Scientist: This site on Biomphalaria globin mixes greasy helical surface with polar side chains, charges and exposed backbone. How does a nanobody cover the nonpolar parts without stranding polar groups away from water?

The target sequence is: MSLSDADKKALDASWKKLTAGADGKKNAGINLVLWMFANVPNMRAQFSKFNANQSDDALKGDAEFIKQVNVIVAALDGLLQSVNNPGQLQANLDKLAKSHVNLKIGLEFFGPLQQNIHSFIESALGVGAGSDEPKAWGNLIAAFNETLKKA

The starting nanobody is: EVQLVESGGGLVQPGGSLRLSCAASGFDFRFYNMSWVRQAPGKGLEWVATITFFFGKTDYVDSVKGRFTISRDNAKKSLYLQMNSLRAEDTAVYYCAASRSKESYRDLQFEYRGQGTLVTVSS

Colleague: We can compare each mutant with its parent, the best design so far. Every structure and outcome here reflects a computed picture of the interface rather than a measurement. Numbering runs sequentially along each chain, not by an antibody scheme.

Scientist: What does Phe54Tyr do, in the binder's CDR2?

Colleague: It ranks higher and becomes the parent. Phe54 lies against the target's Leu18, Ala28, Asn31, Phe120 and Ala124. Tyrosine keeps all but Ala28 and adds a hydrogen bond to the Leu18 backbone, which probably repays the cost of taking its hydroxyl out of water.

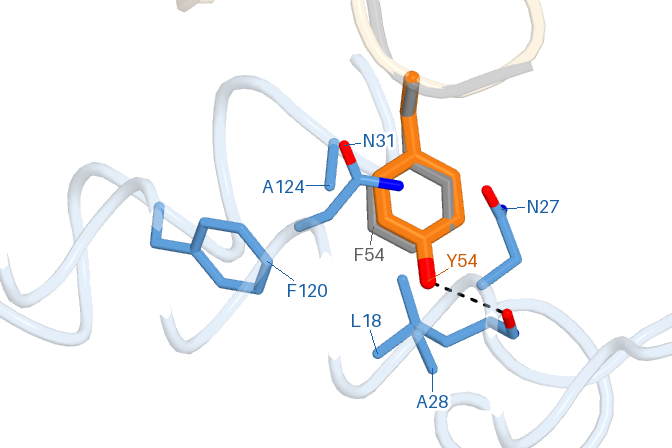
Phe54Tyr, with the old side chain gray, the new one orange, and target residues including Leu18 and Phe120 blue. Throughout, dashed lines are the polar contacts of just the one model drawn; some don't hold up in repeat predictions, and the text doesn't count them.

Scientist: And Tyr54Asn?

Colleague: That ranks far lower. The model cannot place the binder reliably. Asparagine can form hydrogen bonds, but presumably lacks the reach and broad face that tyrosine offers the target's Leu18 and Phe120.

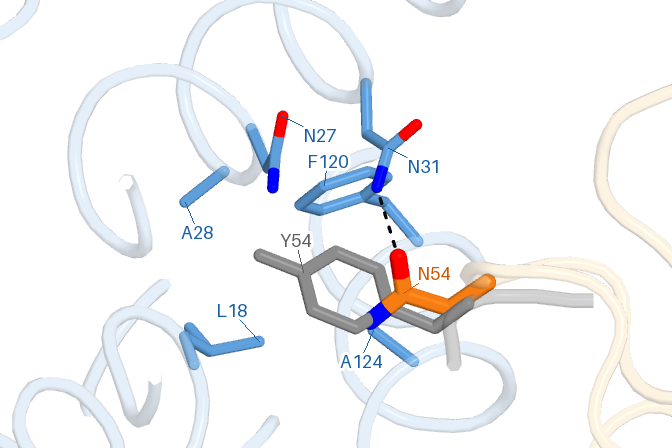
Tyr54Asn beside target Leu18, Asn31 and Phe120.

Scientist: What about Phe53Tyr, next door?

Colleague: It is predicted to bind far more weakly. Phe53 rests on the target's Phe120, Ser123 and Ala124, while the mutant has no dependable structure. My inference is that a hydroxyl finds no room or partner here.

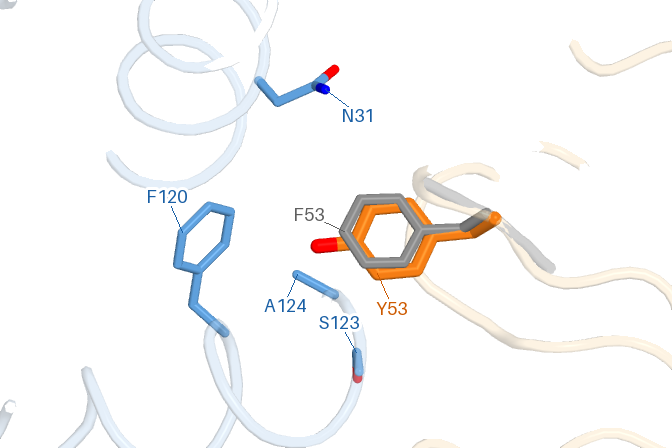
Phe53Tyr beside target Phe120, Ser123 and Ala124.

Scientist: Suppose both rings go, with Phe53Asn+Tyr54Leu?

Colleague: The pair underperforms badly in silico, leaving the binding geometry uncertain. Both rings normally cover the target's Phe120 and Ala124, so lost packing is plausible, though I can't apportion the blame.

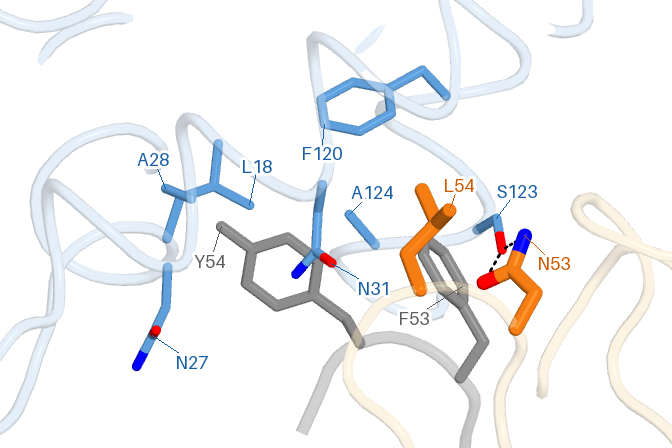
Phe53Asn+Tyr54Leu near target Leu18, Phe120 and Ala124.

Scientist: How does Tyr54Ile fare?

Colleague: It ranks far worse, with no trustworthy placement. Isoleucine is greasy but short and branched, and its side chain cannot hydrogen-bond to the target's Leu18 backbone. Hydrophobicity alone seems insufficient.

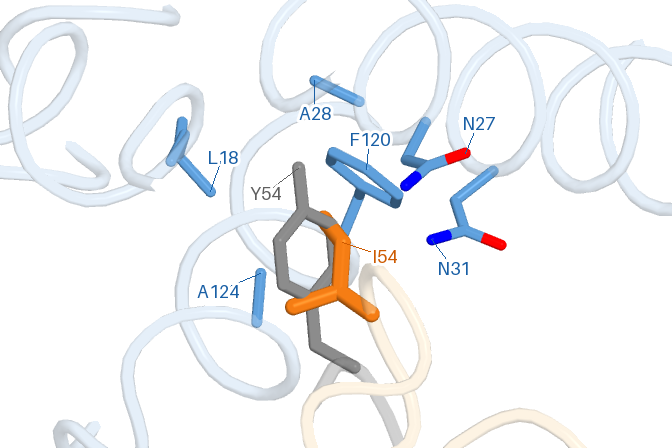
Tyr54Ile among target Leu18, Asn31 and Phe120.

Scientist: And Tyr54Ile+Phe55Leu?

Colleague: Predicted binding is again much weaker, and the complex is unresolved. The parent's Phe55 only grazes the target's Lys17, Leu18 and Ala20. Since Ile54 is already costly alone, this says little about Leu55.

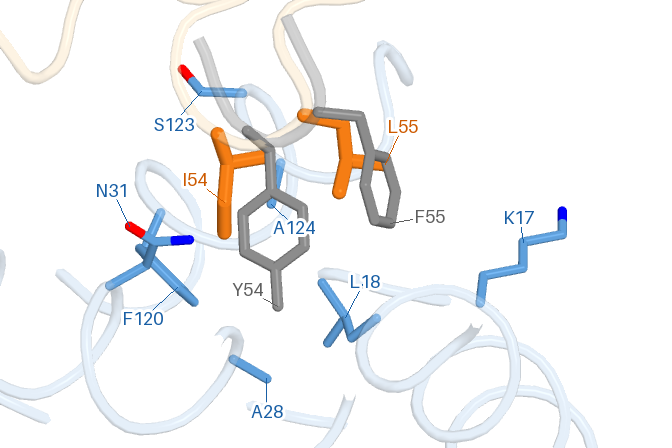
Tyr54Ile+Phe55Leu near target Lys17, Leu18 and Phe120.

Scientist: What happens with Tyr54Phe+Phe55Lys?

Colleague: It ranks lower. Removing the hydroxyl forfeits the bond to the target's Leu18, and no clear binding mode emerges. The starting design docks with Phe54, so I suspect the new lysine unsettles it, perhaps through its charge near the target's Lys17.

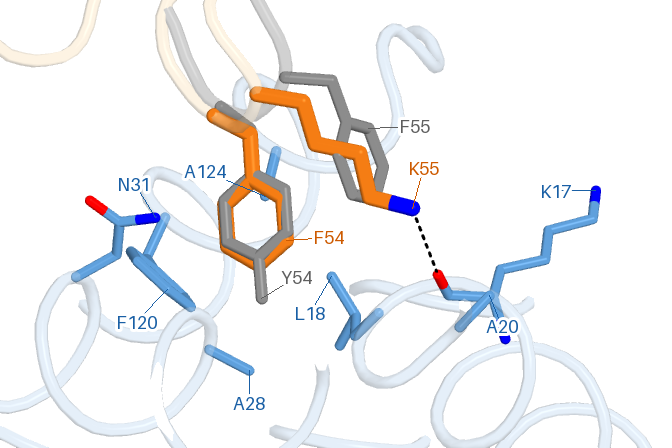
Tyr54Phe+Phe55Lys beside target Lys17, Leu18 and Ala20.

Scientist: Over in CDR3, what about Ser99Ala?

Colleague: This one outperforms the parent in silico and is carried forward. Neither residue touches the target consistently, so contacts don't explain it. Dropping the hydroxyl might help the loop settle.

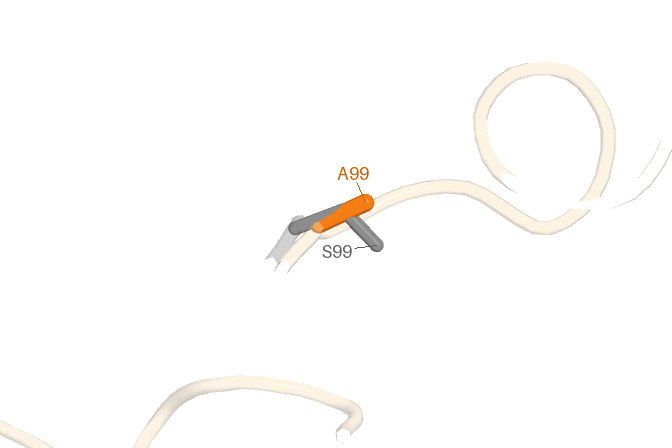
Ser99Ala, with no target residue near enough to draw.

Scientist: And Arg106Tyr+Gln109Asn, in the same loop?

Colleague: Together they rank better, giving a new parent. Neither position holds a steady target contact before or after, but CDR1 contacts change. The binder's Asp28 gains a hydrogen bond to target Asn39, and its Arg30 gains one to target Asn31, while trading one like-charged target neighbor, Arg44, for another, Lys60. The benefit may be indirect, and the mutations can't be separated.

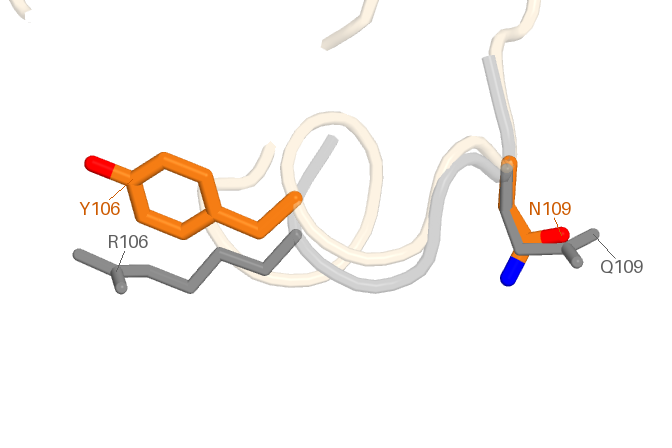
Arg106Tyr+Gln109Asn, with no target residue within drawing range.

Scientist: What does Arg100Lys do?

Colleague: It ranks about level, so the parent keeps arginine. Arg100 leans on the target's Ser119, Glu122 and Ser123; lysine hydrogen-bonds to Ser119 and still lies along the other two. Either long, positive side chain apparently suits this spot beside a glutamate.

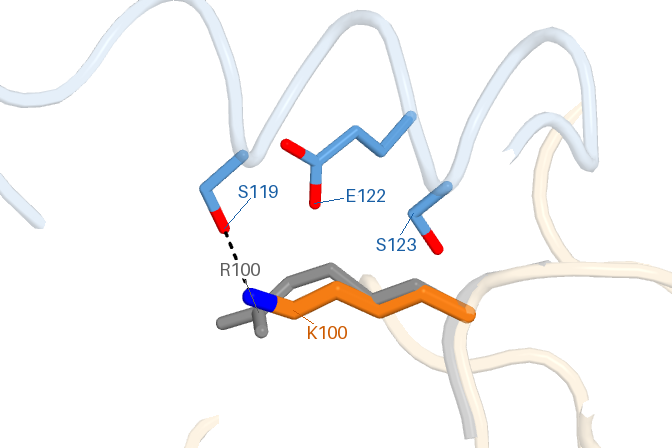
Arg100Lys against target Ser119, Glu122 and Ser123.

Scientist: Back in CDR2, how about Phe55Glu?

Colleague: That is predicted to bind much worse. Of the ring's light contacts with target Lys17, Leu18 and Ala20, glutamate retains only Ala20, although the binder's Phe53 now meets target Asn31. A carboxylate may be poorly suited to the edge of this nonpolar patch.

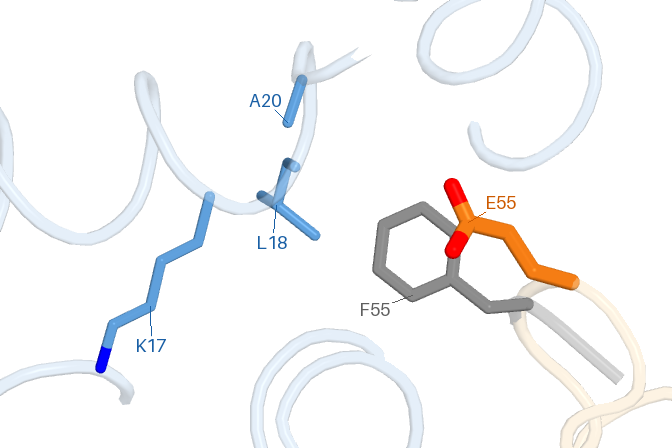
Phe55Glu near target Lys17, Leu18 and Ala20.

Scientist: And Phe55Leu alone?

Colleague: It falls far down the ranking, with no reliable docked arrangement. Leucine is uncharged, so charge can't be the whole story here. Phe55's faint contacts don't explain such sensitivity; perhaps its ring supports the shape of CDR2.

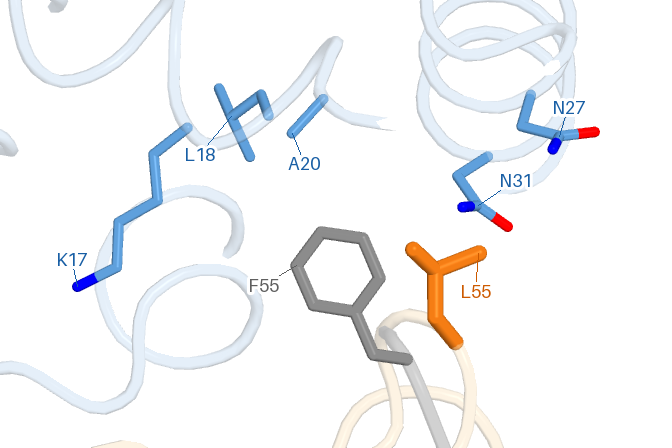
Phe55Leu near target Lys17, Leu18, Ala20 and Asn31.

Scientist: What about Arg30Trp+Lys102Leu, spanning CDR1 and CDR3?

Colleague: That mutant ranks far lower. Arg30's salt bridge to target Asp56 and hydrogen bond to Asn31 give way to tryptophan lying against target Leu34. The binder's Asp28 also loses target Asn39, though its Tyr54 gains target Ala28 and its Arg100 bonds to target Ser119. Leu102 preserves lysine's backbone bond and packing with target Gly126. The lost polar contacts may matter, but neither mutation is isolated.

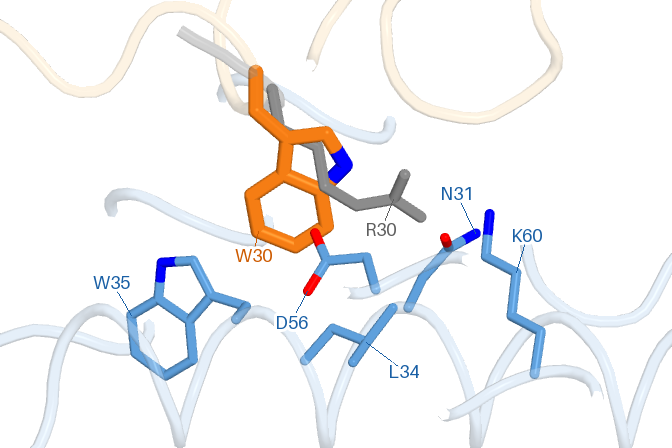
Arg30Trp among target Asn31, Leu34, Asp56 and Lys60.

Scientist: How does Phe53Val+Lys102Glu compare?

Colleague: It underperforms heavily in silico, and its contacts can't be read with confidence. Valine probably cannot fill the ring's place against target Phe120, while glutamate reverses the charge beside target Gly126. Either could contribute.

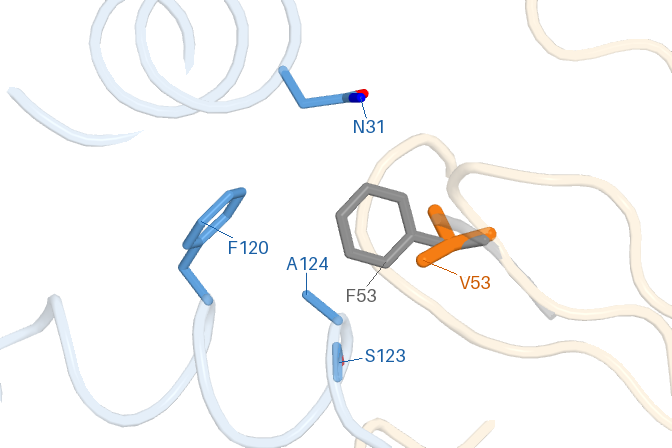
Phe53Val laid onto the parent's pose, beside target Phe120, Ser123 and Ala124.

Scientist: And Arg30Gln+Asp107Gly?

Colleague: It is predicted to bind more tightly and takes over as parent. Gln30 merely brushes target Ala38 and Asp56, surrendering arginine's salt bridge and hydrogen bond but also removing a positive charge near target Lys60. So that bridge appears dispensable. Position 107, in CDR3, has no lasting target contact either way, while the binder's Arg100 gains hydrogen bonds to target Ser123 and the Ser119 backbone. Less repulsion or an adjusted loop could be responsible.

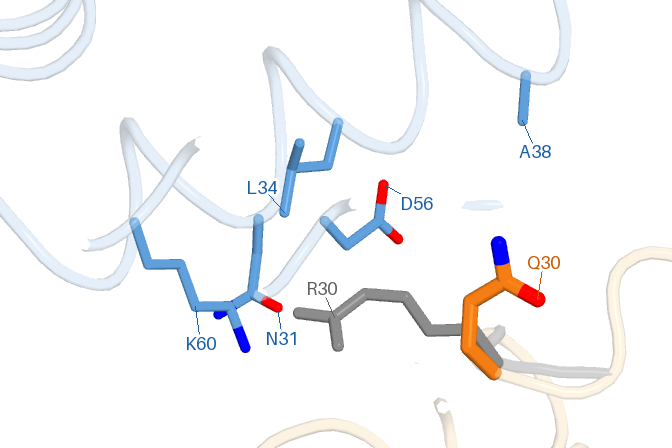
Arg30Gln near target Ala38, Asp56 and Lys60.

Scientist: What comes of Asn33Pro+Phe55Arg?

Colleague: It ranks much worse. In CDR1, Asn33 hydrogen-bonds to the target's Ser123 backbone, whereas proline, lacking a donor, only rests against that residue. Arg55 bonds to the target's Lys17 backbone, but the ring is gone, and the binder's Lys102 loses its packing against target Gly126. The new bond apparently doesn't cover these losses.

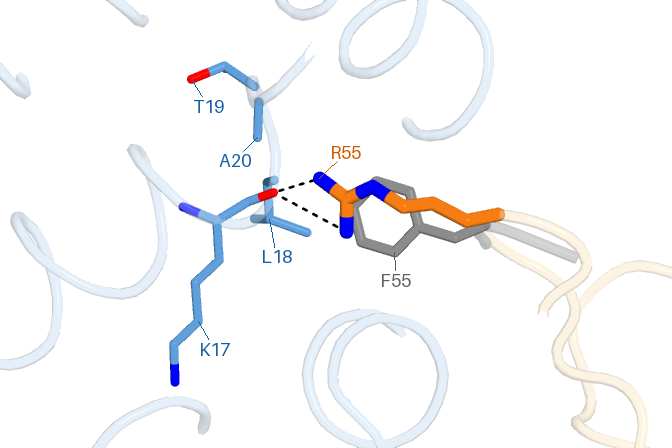
Phe55Arg beside target Lys17, Leu18, Thr19 and Ala20.

Scientist: And Arg100Gln+Lys102Arg?

Colleague: The prediction is weaker binding. Gln100 hydrogen-bonds to target Ser119 and still touches Glu122 and Ser123, but loses the Ser123 hydrogen bond. Arg102 keeps the backbone bond to target Gly126, loses the packing there and adds a bond to the target's Leu125 backbone. Removing the positive charge near Glu122 may hurt, though the two effects are entangled.

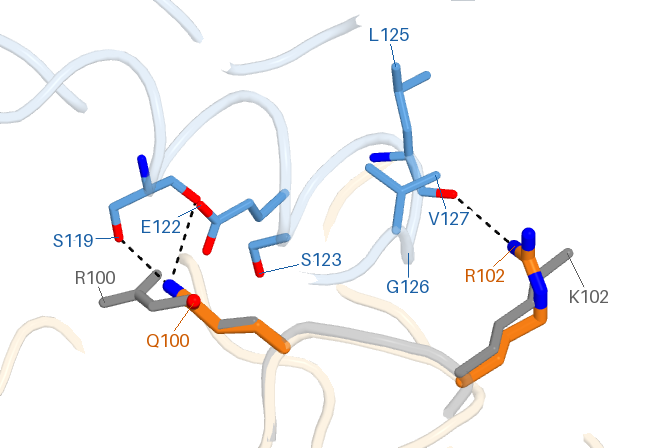
Arg100Gln+Lys102Arg along target Ser119, Glu122, Leu125 and Gly126.

Scientist: Which design ranks highest overall?

Colleague: The one carrying Arg30Gln+Phe54Tyr+Ser99Ala+Arg106Tyr+Asp107Gly+Gln109Asn, which ranks far above the start.

Its sequence is: EVQLVESGGGLVQPGGSLRLSCAASGFDFQFYNMSWVRQAPGKGLEWVATITFYFGKTDYVDSVKGRFTISRDNAKKSLYLQMNSLRAEDTAVYYCAAARSKESYYGLNFEYRGQGTLVTVSS

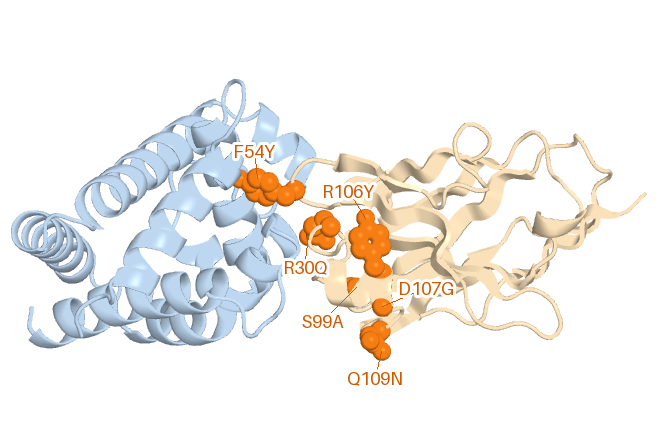
The whole final complex, with the target pale blue, the binder pale orange and side chains that differ from the start as orange spheres.

Scientist: So what does this target want from a binder?

Colleague: The predictions favor an aromatic core. That means Phe53 against the target's Phe120 and Ala124, Tyr54 reaching the target's Leu18 backbone, and Phe55 alongside despite its light contact. The binder's Phe31, never varied, covers target Leu34 and Trp35.

Around that core, they favor hydrogen bonds: the binder's Asp28 to target Asn39, its Asn33 to the target's Ser123 backbone, and its Lys102 backbone to target Gly126. Position 100 suits a long, positive side chain, and position 30 can be neutral and polar. CDR3 residues that don't touch the target can matter too.

They argue against a hydroxyl at position 53 and against replacing the CDR2 rings with aliphatic, small polar or charged side chains.